# Mutations in a minibinder against phytoene synthase

Target, phytoene synthase: MASSELEPKSEDVRLACAFIPDVERRGGVLALFALLETLRDIPERVTEPLMGEIRLRWWYEAFEAIGQGRTPHYHPLTELFQRLIPQYDLPVATFLTMVEAQMPLLDKGPMLLRQALDVLGGEEAVWRLSAQILAAATETAQGLPCARLFGLLQLQRAGRLKAEEFGDTELAHVLKEMRADVKLLPTPLAPLALPAVAALGRRRGFGPLRLRFSLLWTYLTGRI

Starting binder, 63 residues: MSPFFRFFLERYGAASFVRFYRMYQEYMRTGESEYAEDFEFFRRRFPELHPVMEALAAEELRR

The target's site centres on a hydrophobic, helical patch of Pro49, Leu50, Met51, Ile54 and Trp58, bordered by charged Glu48, Glu53, Arg55, Arg57 and Glu61. The binder faces it mainly with its first three helices.

All structures and binding outcomes here are computed predictions, not measurements. Each mutant is made from, and compared with, the working design, meaning the best so far.

## Phe7 to Tyr

Does Phe7 to Tyr leave binding increased, decreased or unchanged?

Result: Predicted binding increases, and the mutation is kept. In binder helix 1, Phe7 only grazes target Glu53. Tyrosine rests against that glutamate and hydrogen-bonds to it, so the added hydroxyl probably explains the gain.

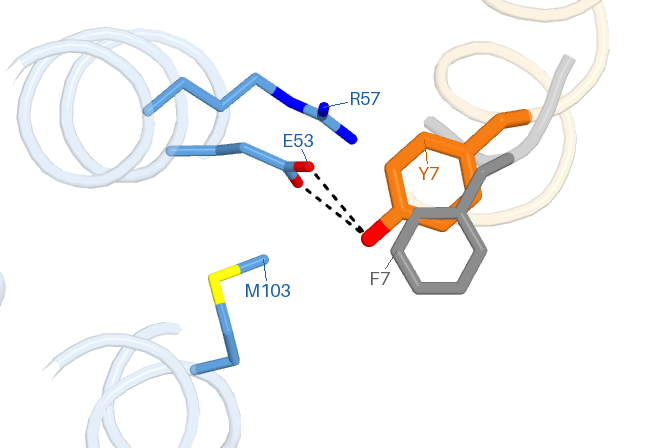
Phe7 to Tyr, old side chain gray and new orange, with target Glu53, Arg57 and Met103 in blue. Throughout, dashed lines are the polar contacts of just the one model drawn; the discussion ignores those that don't recur across predictions.

## Phe20 to Asn

What is the binding consequence of Phe20 to Asn?

Result: Greatly reduced predicted binding, so Phe20 stays. From helix 2, its ring covers target Leu50, Met51 and Ile54. The mutant cannot be placed reliably, but a small, polar asparagine presumably covers this greasy patch poorly.

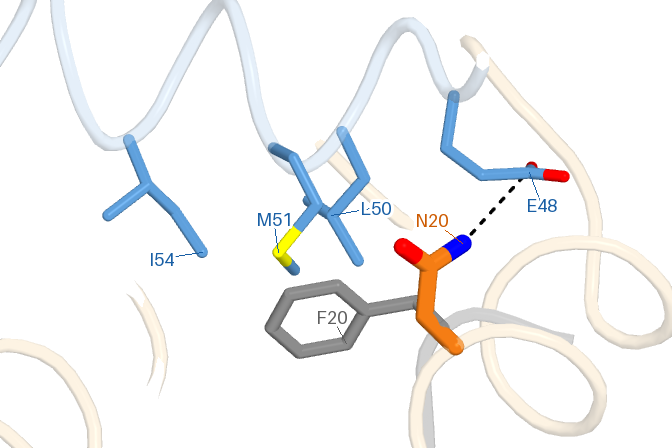
Phe20 to Asn, with target Glu48, Leu50, Met51 and Ile54.

## Phe8 to Tyr, Tyr35 to Asp

Do Phe8 to Tyr and Tyr35 to Asp compromise binding?

Result: Yes, severely in the prediction, and both are dropped. Phe8 in helix 1 contacts target Leu50 and Glu53. Loop residue Tyr35 lies against target Met51 and Arg55 and hydrogen-bonds to the backbone of target Arg45. The new contacts are uncertain; burying a hydroxyl or losing the loop's ring could each be costly.

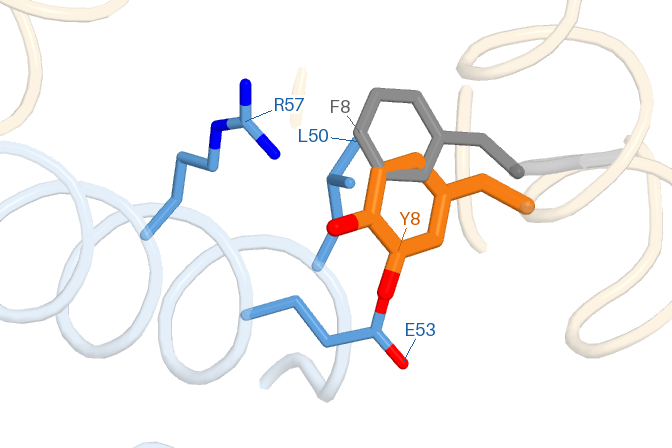
Phe8 to Tyr, with target Leu50, Glu53 and Arg57.

## Arg19 to His, Phe41 to Ile

Should Arg19 to His with Phe41 to Ile improve the binder?

Result: No, expect a steep decline; neither is kept. Arg19 in helix 2 forms a salt bridge with target Glu48, while Phe41 in helix 3 spans target Ile54, Arg57, Trp58 and Glu61. Both shorter replacements may fall out of reach, though no dependable structure confirms this.

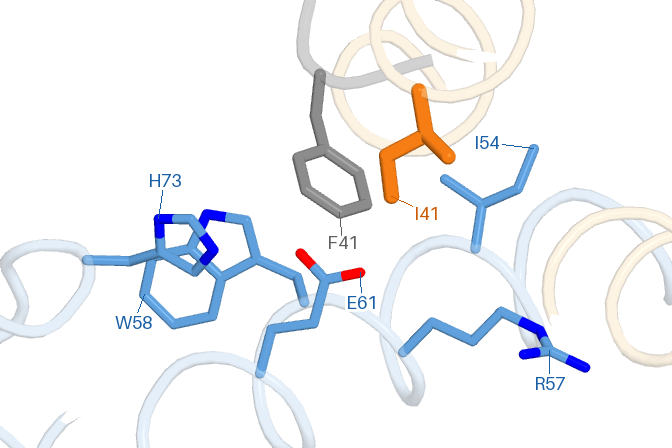
Phe41 to Ile, overlaid on the working design's pose, with target Ile54, Arg57, Trp58, Glu61 and His73.

## Asp38 to Glu, Phe42 to Ser

Does binding rise, fall or hold with Asp38 to Glu and Phe42 to Ser?

Result: It is predicted to fall, so both are discarded. In helix 3, Asp38 pairs with target Arg55 and Phe42 meets target Ile54. The mutant's placement is unclear. Glutamate preserves the charge, making the lost ring a plausible cause, but the effects are not separated.

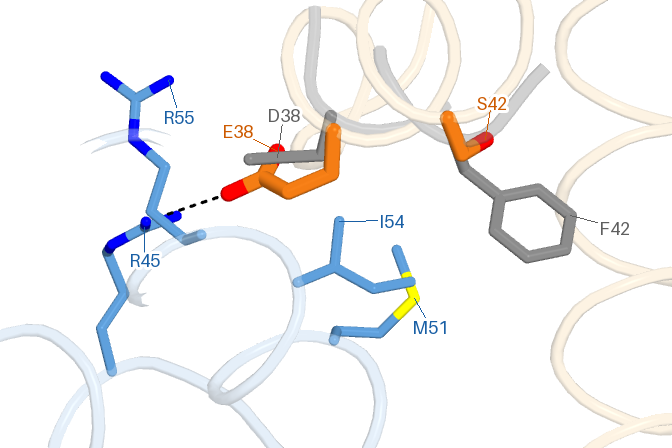
Asp38 to Glu and Phe42 to Ser, with target Arg45, Met51, Ile54 and Arg55.

## Ser16 to Thr

What does Ser16 to Thr mean for binding?

Result: Reduced predicted binding; serine stays. Ser16 in helix 2 hydrogen-bonds to target Glu48. Threonine retains a hydroxyl, but its extra methyl may disturb that geometry or the helix. Its own contacts are unresolved.

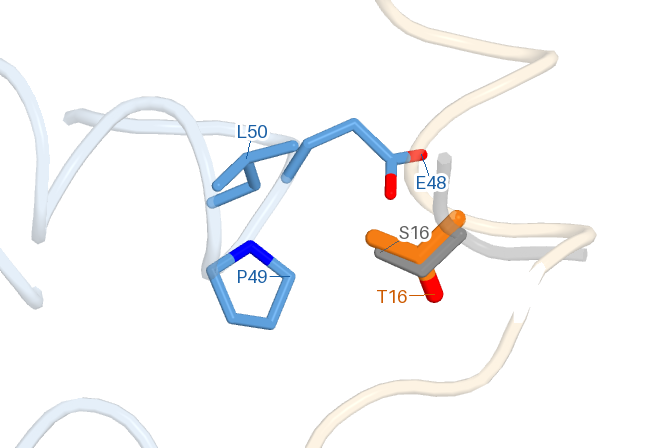
Ser16 to Thr, overlaid on the working design's pose, with target Glu48, Pro49 and Leu50.

## Tyr35 to Gly, Phe41 to Thr

Is binding compromised by Tyr35 to Gly with Phe41 to Thr?

Result: Yes, a large loss is predicted, and neither is retained. The mutations remove the rings lying against target Met51 and Arg55 and around target Ile54 and Trp58. No trustworthy complex emerges, but lost packing at either position could explain the decline.

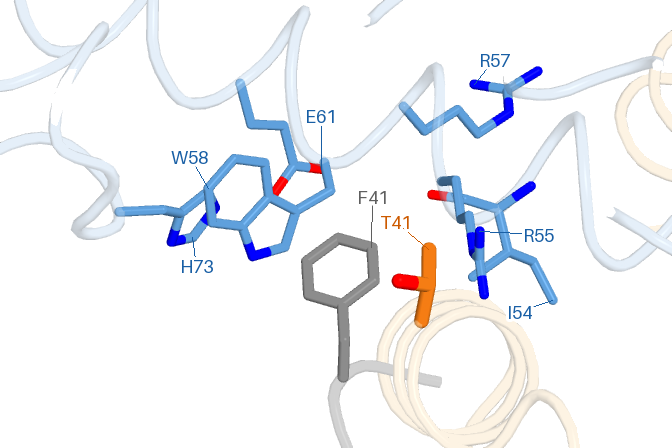
Phe41 to Thr, overlaid on the working design's pose, with target Ile54, Arg55, Arg57, Trp58, Glu61 and His73.

## Phe4 to Glu

If we introduce Phe4 to Glu, should the binder improve?

Result: Yes, improvement is expected, and Glu4 joins the working design. Phe4 in helix 1 only brushes target Arg57, whereas glutamate forms a salt bridge with it. Binder Phe46 also gains contact with that arginine. Complementary charge seems more useful here than a loosely engaged ring.

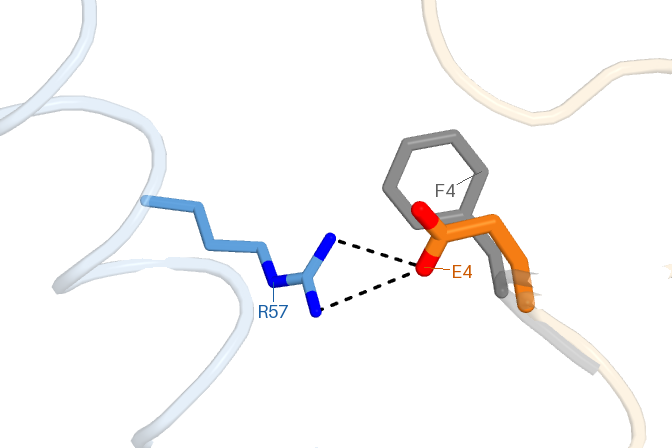
Phe4 to Glu, with target Arg57.

## Phe39 to Ile

Is binding increased, decreased or unchanged by Phe39 to Ile?

Result: Sharply decreased in the prediction, so Phe39 remains. This helix 3 ring sits against target Met51. Isoleucine's contacts cannot be assigned, but since it is also hydrophobic, size or aromatic shape probably matters.

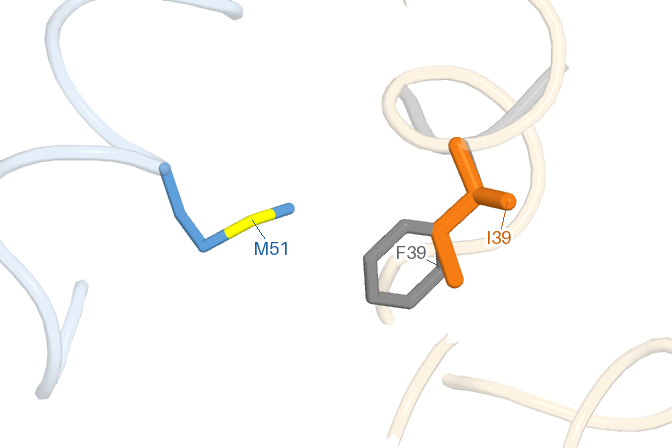
Phe39 to Ile, with target Met51.

## Asp38 to Ala

What is the binding consequence of Asp38 to Ala?

Result: Enhanced predicted binding, and Ala38 is carried forward. Aspartate touches target Met51 and forms a salt bridge with target Arg55; alanine merely rests against Arg55. These contacts do not explain the gain. Alanine may favor the helix or avoid burying a charge.

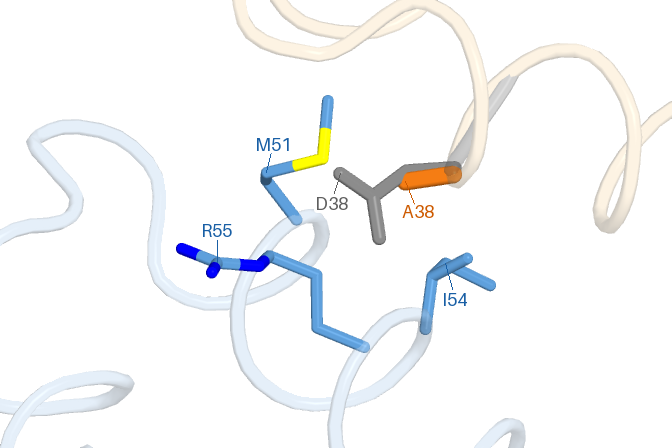
Asp38 to Ala, with target Met51, Ile54 and Arg55.

## Tyr12 to Phe, Arg45 to Lys

Do the binder mutations Tyr12 to Phe and Arg45 to Lys compromise binding?

Result: Yes, predicted binding weakens, and both are dropped. In helix 1, Phe12 adds contact with target Leu106 but loses tyrosine's hydrogen bond to target Glu53. In helix 3, Lys45 preserves a salt bridge with target Glu61, while Phe41 loses contact with target Ile54. Either loss could contribute.

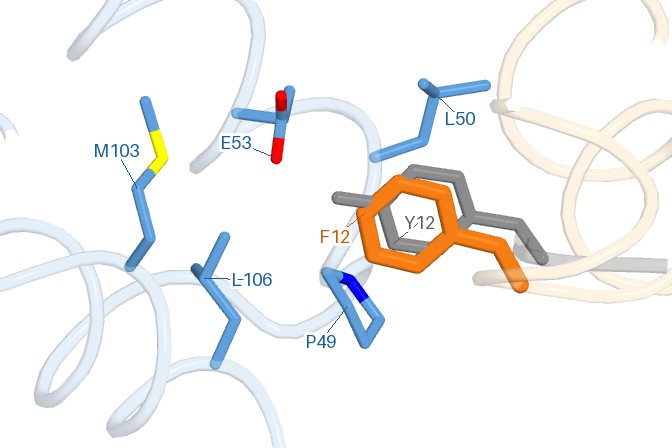
Tyr12 to Phe, with target Pro49, Leu50, Glu53, Met103 and Leu106.

## Met53 to Phe

Should we expect Met53 to Phe to improve the binder?

Result: No, expect a decline; methionine stays. Neither side chain at this helix 4 position consistently reaches the target, so the contacts offer no explanation.

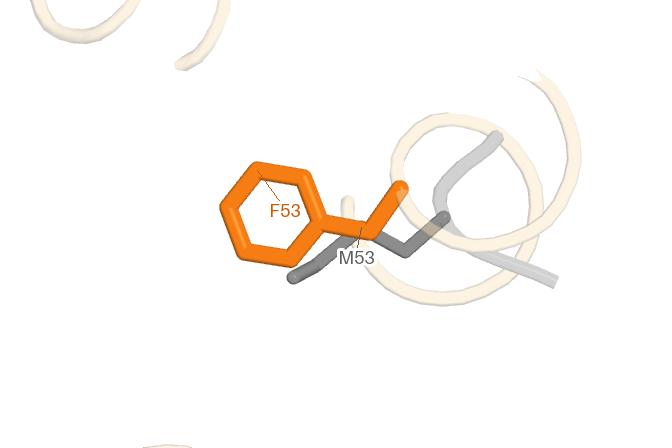
Met53 to Phe, with no target residue close enough to draw.

## Phe20 to Trp, Phe41 to Met

Does binding rise, fall or hold with Phe20 to Trp and Phe41 to Met?

Result: Predicted binding falls steeply, and both phenylalanines remain. Each touches target Ile54 and its neighbours. Tryptophan may be too bulky, or methionine too flexible, but the mutant's arrangement is too uncertain to tell.

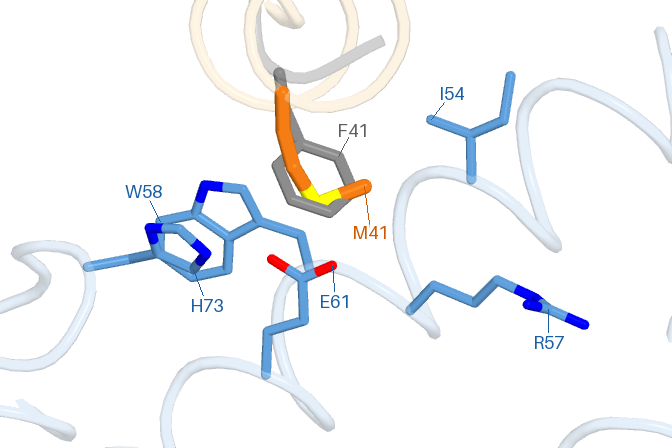
Phe41 to Met, with target Ile54, Arg57, Trp58, Glu61 and His73.

## Phe17 to Leu, Leu61 to Asp

What do Phe17 to Leu and Leu61 to Asp mean for binding?

Result: Greatly enhanced predicted binding, and both enter the working design. Leu17 in helix 2 contacts target Leu50, just as phenylalanine does. Position 61 in helix 4 has no lasting target contact before or after. The contacts leave the gain unexplained, and neither mutation can be credited alone.

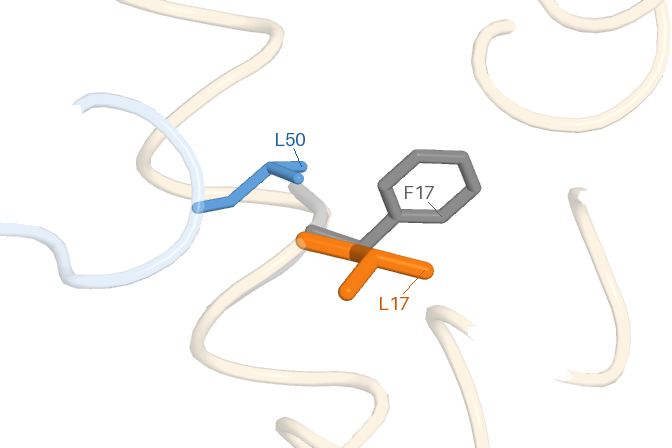
Phe17 to Leu, with target Leu50.

## Glu4 to His

Does Glu4 to His compromise binding?

Result: No, predicted binding is about the same, and Glu4 stays. The salt bridge to target Arg57 gives way to a glancing contact. The bridge thus seems dispensable here, and the earlier gain may owe more to replacing phenylalanine with something polar.

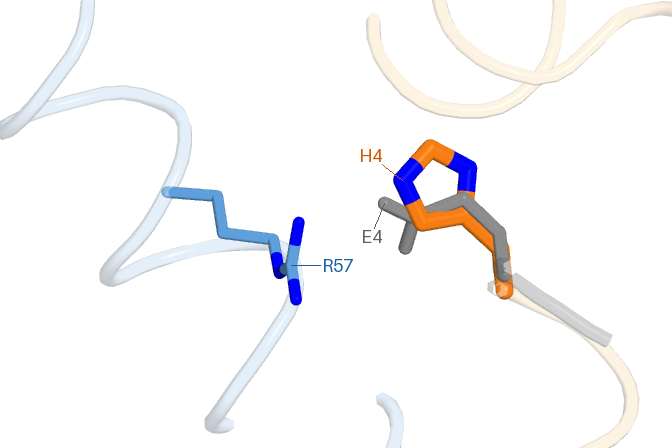
Glu4 to His, with target Arg57.

## Tyr12 to Phe, Phe20 to Tyr

If we introduce Tyr12 to Phe and Phe20 to Tyr, should the binder improve?

Result: No, expect a decline; neither is adopted. Both rings keep their packing partners, but position 12 again loses its hydrogen bond to target Glu53. Binder Glu4 also loses its salt bridge, and binder Phe8 its contacts with target Glu53 and Arg57. Tyr12's hydroxyl looks useful, although its removal is never tested alone.

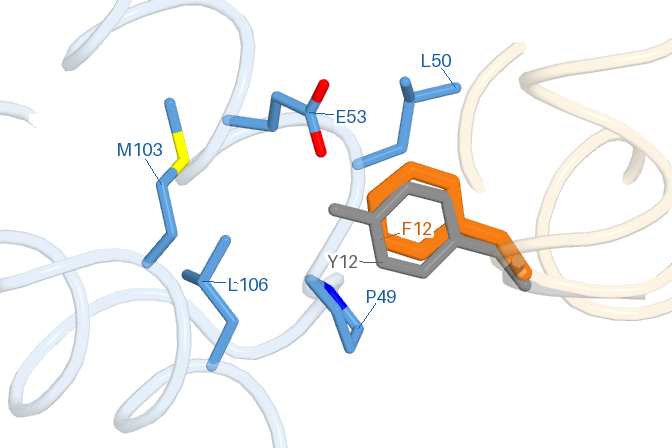
Tyr12 to Phe, with target Pro49, Leu50, Glu53, Met103 and Leu106.

## Phe42 to Val

Does Phe42 to Val leave binding increased, decreased or unchanged?

Result: Predicted binding decreases greatly, so Phe42 stays. Valine still touches target Ile54, while binder Phe8 gains contact with that residue and binder Phe46 loses it. A smaller side chain may unsettle this aromatic cluster, which also fits the earlier serine-containing mutant.

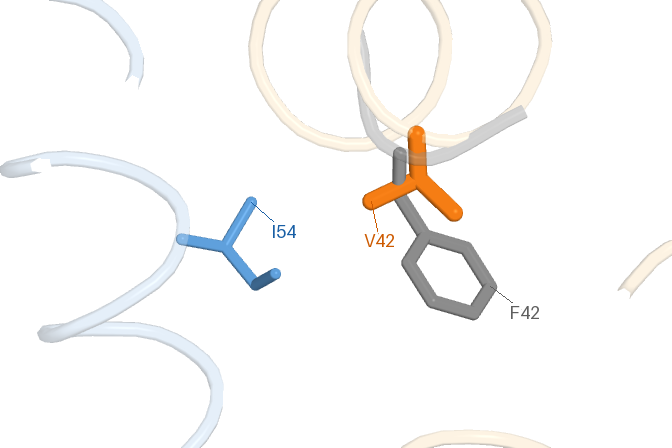
Phe42 to Val, with target Ile54.

## The resulting design

The best design overall: MSPEFRYFLERYGAASLVRFYRMYQEYMRTGESEYAEAFEFFRRRFPELHPVMEALAAEEDRR

It carries Phe4 to Glu, Phe7 to Tyr, Phe17 to Leu, Asp38 to Ala and Leu61 to Asp. Its interface is confidently modelled, and its predicted binding is far better than the starting binder's.

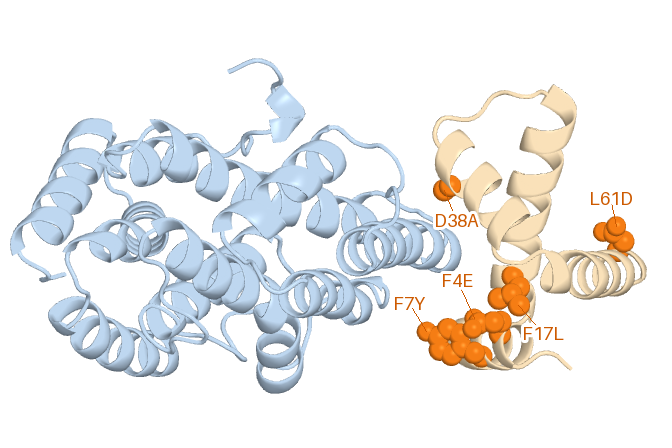
The final complex, target pale blue and binder pale orange, with side chains that differ from the start as orange spheres.

## What this target wants

The predictions favor aromatic cover over target Leu50, Met51 and Ile54. Single mutants support phenylalanine at binder positions 20, 39 and 42; support for Phe8, Tyr35 and Phe41 comes only from paired mutations.

Around that core, they favor hydroxyls on binder Tyr7 and probably Tyr12 for target Glu53, with binder Ser16 and perhaps Arg19 facing target Glu48. Binder position 4 accepts glutamate or histidine, position 38 prefers alanine to aspartate, and Leu17 and Asp61 are favored as a pair.

The predictions argue against shrinking the core rings, even to other hydrophobic residues, and against threonine at binder position 16 or phenylalanine at 53. They also caution against assuming that every salt bridge is worth keeping.